Designing a nanobody against a phage terminase small subunit

The target is the P27 family phage terminase small subunit from Bacillales, possibly a single domain of it: MDEKKIKALKNELLKRTNKKSKVHLEKVDRYINLVEIYYSLDDAIKDYGIMITTINGSQEFTKPNPAIAEKNKINSSLIALGKDLGLDVPMPLVGSNDSKSDLI

The starting nanobody, numbered sequentially along its chain, is: QVQLVESGGGLVQAGDSLTLSCAASGRTYAIFGRGWFRQHPGKEREFVASISTRDGSTYYADSVKGRFTISRDDVKNMVYLQMNSLKPEDTAVYYCAASVTLTGYRDPDNYLYWGQGTQVTVSS

Here is the predicted structure of the unmutated complex.
Amino acid sequence: MDEKKIKALKNELLKRTNKKSKVHLEKVDRYINLVEIYYSLDDAIKDYGIMITTINGSQEFTKPNPAIAEKNKINSSLIALGKDLGLDVPMPLVGSNDSKSDLI
Amino acid sequence: QVQLVESGGGLVQAGDSLTLSCAASGRTYAIFGRGWFRQHPGKEREFVASISTRDGSTYYADSVKGRFTISRDDVKNMVYLQMNSLKPEDTAVYYCAASVTLTGYRDPDNYLYWGQGTQVTVSS
Repeated sequence: MDEKKIKALKNELLKRTNKKSKVHLEKVDRYINLVEIYYSLDDAIKDYGIMITTINGSQEFTKPNPAIAEKNKINSSLIALGKDLGLDVPMPLVGSNDSKSDLI
Repeated sequence: QVQLVESGGGLVQAGDSLTLSCAASGRTYAIFGRGWFRQHPGKEREFVASISTRDGSTYYADSVKGRFTISRDDVKNMVYLQMNSLKPEDTAVYYCAASVTLTGYRDPDNYLYWGQGTQVTVSS
């Protein structure tokens, strides 16, 4: 987990929210938390391998690292939240006219 | 690597109480649940209790419900098992473990990190 890379990602996401919306800021925080979880699971896989040997009494059992399936679930959540944050479309140009709502 | 160390086991009499402790050290990333399992002589490990590190939800095996309480101290990275009203049937090696999954805290297959175990013996 690289703190500089995470911070740069958060800064890029904040640029996309062009407004002081607490809802969008909360979604950015959740997204960053999911990214941190994803790479924590990735580190667990790197440290322990993709297959885990468990000894139960005198028998050995080999099974997939449980972090693999969990990492896939987190990736699905990242894709969904990313669409909600607009990451699947080009970033709007700065200085576009009248993107502000007239709600008072 | 994550290291889990149990302590607090020993020999007690039926009806006594005992508190087990589990210290976690090392790289403790990707831990979303902490649990206790036990292994009776000649049998496979069975679930005892677990706690989610995300929301504090607790889970208990039916055989210990009402007698055992799991708790945590996130500052000290400790998990505790308070065992009250101990019975000879509770005699086992008790293992603490840490889950890498966000759900399924009763399933030993979701636990990647395991301690060495501590013996609890309850005499009649």

Every structure here, and every gain, loss or tie in binding, is computed rather than measured.

The first step changes the binder's CDR1: Y to K at position 29 and A to Y at position 30. Y29 packs on target S40, D43 and A44 and hydrogen-bonds to D47, while A30 touches S40 and L41. Should these edits go into affinity maturation? Yes, they are predicted to boost binding, and the variant becomes the incumbent, the design to beat. K29 finds no steady contact, but Y30 lies against target E36, I37 and S40. The ring may sit better at 30, though the edits' effects cannot be separated.

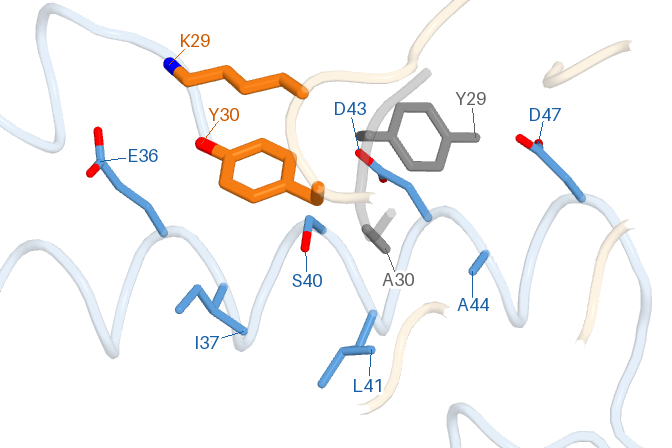
Y to K at position 29 and A to Y at position 30 near target I37, S40 and D47, with old side chains gray, new ones orange and target residues blue. Throughout, dashed lines are the polar contacts of just the one model drawn; the text counts only contacts that most of the models share.

Next come F to Y at position 32 and Y to W at position 111. Binder F32 packs on target I37, and Y111, in CDR3, only grazes P66. Do these edits hurt binding? Yes, predicted binding suffers badly, and the incumbent stays. The variant has no reliable modelled position on the target. An added hydroxyl may be unwelcome beside the nonpolar I37, but the bulkier tryptophan could also be responsible.

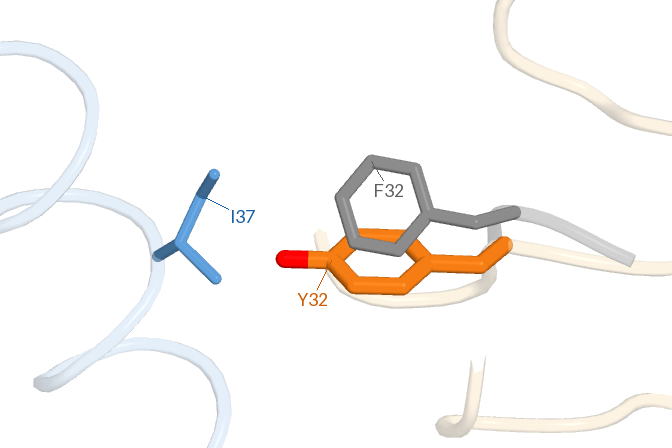
F to Y at position 32, beside target I37.

Two CDR3 edits follow, T to S at position 103 and P to E at position 108, where neither old residue has a steady target contact. True or false: they would cost the binder some binding. False; it is predicted to gain, and both edits are carried forward. S103 stays clear of the target and E108 only brushes its N56, so the contacts do not explain the gain.

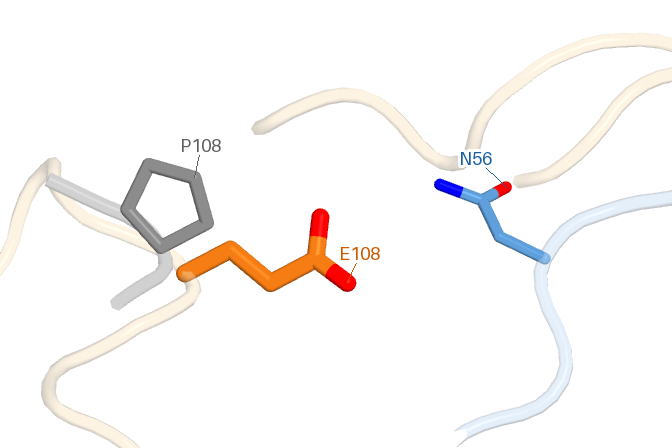
P to E at position 108, near target N56.

The next step pairs F to Y at position 32 with V to M at position 100. Binder F32 rests on target I37, and V100, in CDR3, on L41, A44 and A67. Would binding be expected to rise or fall? It is expected to fall sharply, so the incumbent stands. No trustworthy complex emerges. Tyrosine at 32 is again under suspicion, although a long methionine might also overfill the space valine occupies.

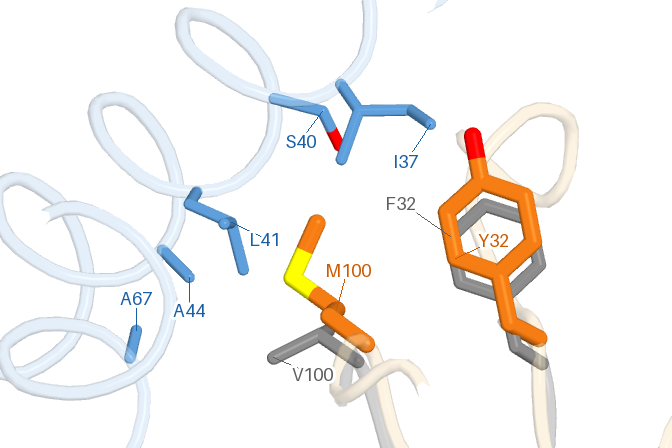
V to M at position 100 and F to Y at position 32, with target I37, L41, A44 and A67.

Consider Y to E at position 30 with Y to H at position 111. Binder Y30 packs on target E36, I37 and S40, and Y111 grazes P66. Should this variant bind worse than the incumbent? Yes, it is predicted to, and it is set aside. E30 hydrogen-bonds to target S40 and touches L41, while H111 skims K63. Glutamate gives up the ring's broad surface and brings negative charge to an already acidic helix, which may contribute.

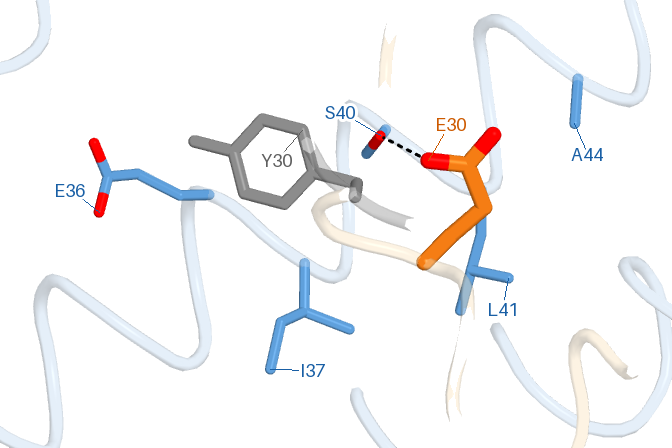
Y to E at position 30, with target E36, I37, S40 and L41.

Another step combines Y to G at position 30 with Y to H at position 111, again replacing the binder ring on target E36, I37 and S40 and the one grazing P66. Do these edits belong in a maturation round? No, they greatly undermine predicted binding. G30 hardly reaches target S40 and L41, and H111 has no steady contact. Only position 30 differs from the previous variant, so glycine's lack of a side chain, or its flexibility, likely deepens the loss.

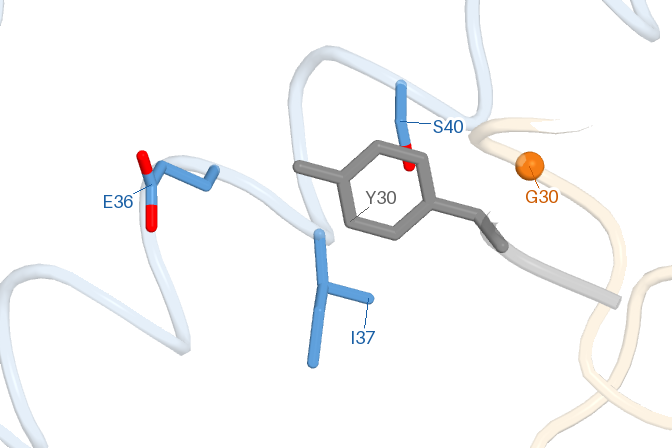
Y to G at position 30, with target E36, I37 and S40.

Now take Y to V at position 30 and T to V at position 101. Binder Y30 covers target E36, I37 and S40, and T101, in CDR3, packs on E70. Would ordering this pair mean weaker binding? Yes, the prediction is weaker, and the incumbent remains. V30 touches only target L41, while V101 keeps E70 and adds P66. The smaller footprint at 30 or the missing hydroxyl at 101 could account for it.

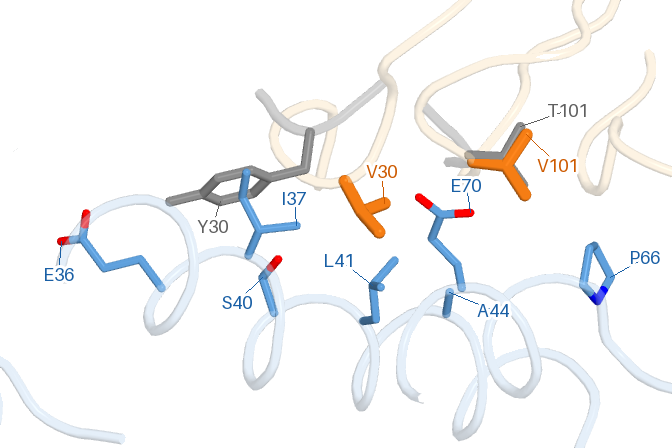
Y to V at position 30 and T to V at position 101, with target I37, S40, L41, P66 and E70.

The following step makes E to Y at position 108 and L to H at position 112. Binder E108 brushes target N56, whereas L112 nestles among A44, Y48, I52, N65 and P66. True or false: binding would be lost. True, the predicted loss is large, and neither edit is kept. The binder has no dependable placement. Polar histidine plausibly suits this largely nonpolar pocket poorly, though the tyrosine may share the blame.

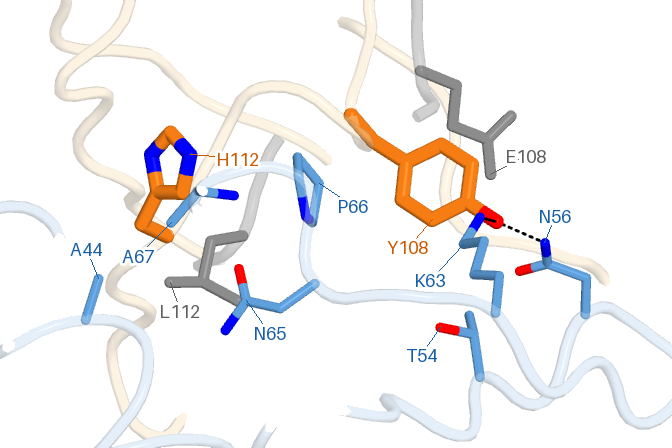
L to H at position 112 and E to Y at position 108, with target A44, N56, N65 and P66.

Next is Y to K at position 113, in CDR3. Binder Y113 hydrogen-bonds to target D47 and packs on D47 and Y48. Relative to the incumbent, would this raise or lower binding? It is predicted to raise it, making this variant the incumbent. K113 still packs on target Y48, and binder Q1 now packs on D47 and Y48. Binder Y30 leaves E36 and I37, and in the new incumbent lies along the helix from S40 to Y48. Removing the ring may make room for these neighbors, and positive charge may suit the acidic surface, although no salt bridge from K113 appears.

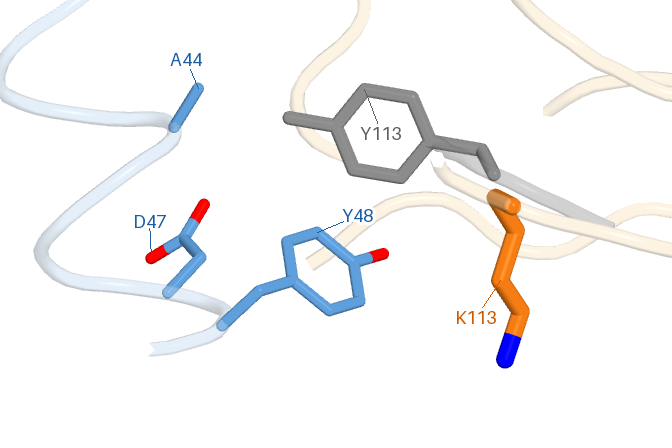
Y to K at position 113, with target A44, D47 and Y48.

Consider F to N at position 32 with L to Y at position 102. Binder F32 packs on target I37; L102, in CDR3, packs on I37, E70 and I74 and makes a backbone hydrogen bond to E70. Should the variant bind worse than the incumbent? Yes, far worse by prediction, so it is dropped. N32 has no steady contact, and Y102 keeps everything but I74. Both edits reduce nonpolar contact with the target's isoleucines, a likely source of the loss.

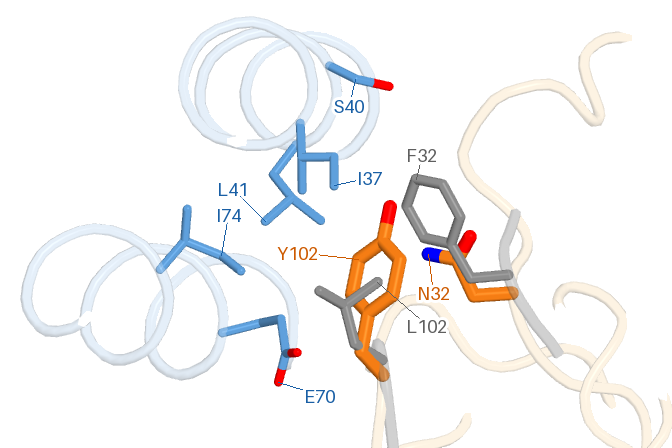
L to Y at position 102 and F to N at position 32, with target I37, E70 and I74.

The next edit is T to I at position 101, where the binder's threonine packs on target E70. Should it go forward into maturation? No, it weakens predicted binding. I101 still packs on E70, but binder L112 loses target P66. Taken with the earlier valine variant, this suggests that a small polar side chain suits the charged E70 better than a hydrocarbon does.

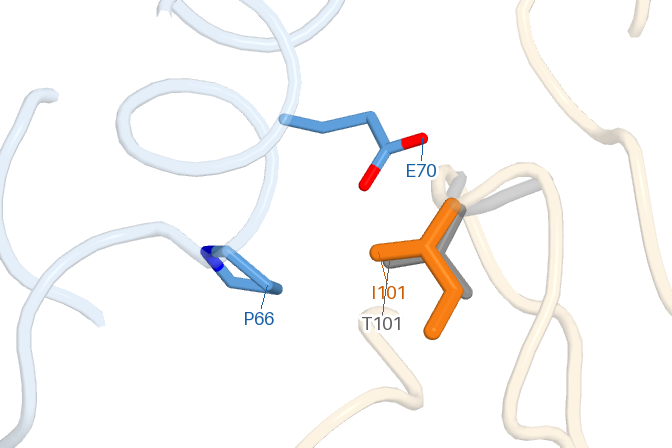
T to I at position 101, with target P66 and E70.

Then come Y to R at position 30 and N to K at position 110. Binder Y30 now packs on target S40, D43, A44, D47 and Y48 and hydrogen-bonds to D47, while N110, in CDR3, grazes P66. Does the pair hurt binding? Yes, predicted binding drops steeply, and the incumbent holds. R30 hydrogen-bonds to target S40 and forms a salt bridge with D43, but abandons A44, D47 and Y48; K110 still only grazes P66. Charge pairing may not replace the ring's broad packing, though the lysine's share is unknown.

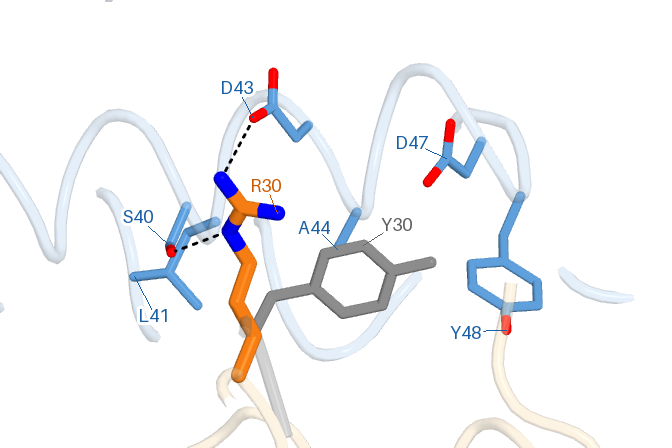
Y to R at position 30, with target S40, D43, A44, D47 and Y48.

Take D to Q at position 109 with Y to D at position 111, both in CDR3. Binder D109 makes a salt bridge and a backbone hydrogen bond with target K63, which Y111 just touches. True or false: these edits would cost binding. True, the computed cost is large, and they are discarded. No credible bound arrangement results. Losing the salt bridge could matter, but so could losing a tyrosine that may support the loop's shape.

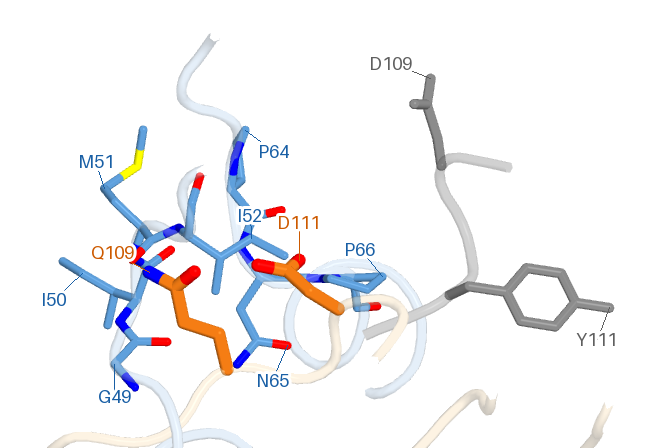
D to Q at position 109 and Y to D at position 111, laid onto the incumbent's pose near target I52, P64, N65 and P66.

Another step brings L to R at position 102 and Y to W at position 111. Binder L102 packs on target I37, E70 and I74, with a backbone hydrogen bond to E70, and Y111 skims K63. Is binding expected to go up or down? Down, most likely, leaving the incumbent in place. R102 keeps the backbone bond and I74 and gains a salt bridge with E70, but loses I37; W111 has no steady contact. Leucine may be valuable because it reaches both isoleucines, although the tryptophan clouds that inference.

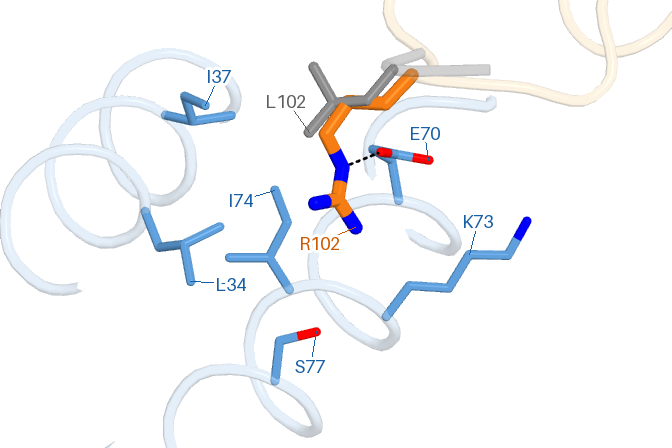
L to R at position 102, with target I37, E70 and I74.

Now try D to W at position 109, replacing the binder aspartate that holds target K63 by a salt bridge and a backbone hydrogen bond. Should this variant bind worse than the incumbent? No, it is predicted to bind about the same, and the incumbent is kept. W109 preserves the backbone bond and packs on K63, and binder Y111 adds its own backbone bond there. The salt bridge thus seems replaceable, perhaps because these contacts compensate. That makes its loss alone a doubtful explanation for the result with Q109 and D111.

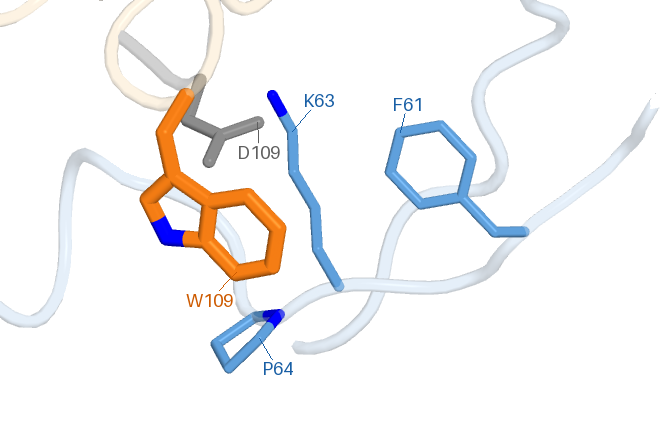
D to W at position 109, with target F61, K63 and P64.

Consider V to K at position 100 with L to W at position 112. Binder V100 packs on target P66 and A67, and L112 on Y48, I52 and P66. Should these edits enter affinity maturation? No, they severely undermine predicted binding. The variant finds no convincing position on the target. A long charged side chain and a bulky ring may each fit badly where compact nonpolar residues sit.

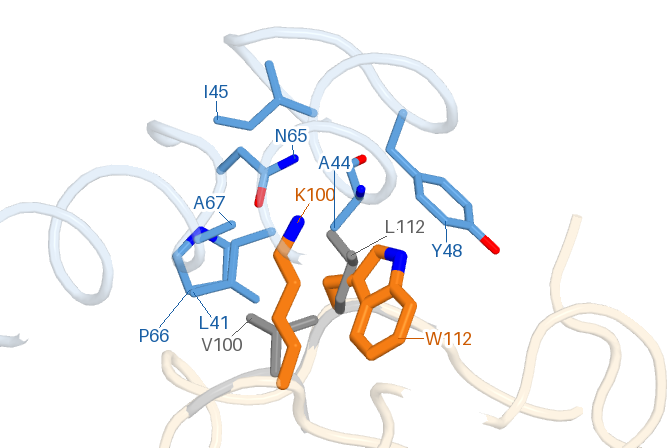
L to W at position 112 and V to K at position 100, laid onto the incumbent's pose near target A44, Y48, P66 and A67.

The best design overall carries K29, Y30, S103, E108 and K113. It has a confidently modelled interface and is predicted to bind far better than the start: QVQLVESGGGLVQAGDSLTLSCAASGRTKYIFGRGWFRQHPGKEREFVASISTRDGSTYYADSVKGRFTISRDDVKNMVYLQMNSLKPEDTAVYYCAASVTLSGYRDEDNYLKWGQGTQVTVSS

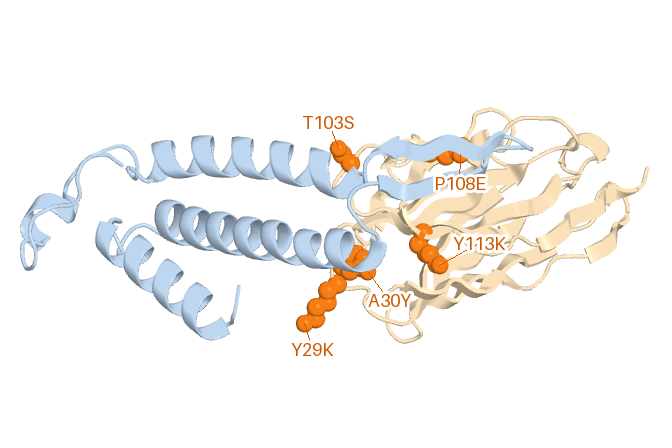
The whole final complex, with the target pale blue, the binder pale orange and side chains that differ from the start as orange spheres.

Against this target, the predictions favor compact nonpolar side chains at binder V100 and L112, around target Y48, I52, P66 and A67, and nonpolar F32 and L102 against target I37 and I74. They favor tyrosine at binder position 30, along the helix from S40 to Y48, and threonine at 101 beside target E70. Near the acidic D43 and D47, binder R27 supplies salt bridges, and lysine is preferred to tyrosine at 113. Binder position 109 bonds to target K63 through its backbone and accepts aspartate or tryptophan. The framework contributes too, with Q1 and V2 at target Y48, and E44 and R45 at target N56.

The predictions discourage larger or more polar residues at binder positions 32, 100, 102 and 112, replacing Y30 or Y111, and trading broad packing for a salt bridge. These warnings rest on paired edits, so they are less certain than the preferences for T101 and K113, which come from single edits.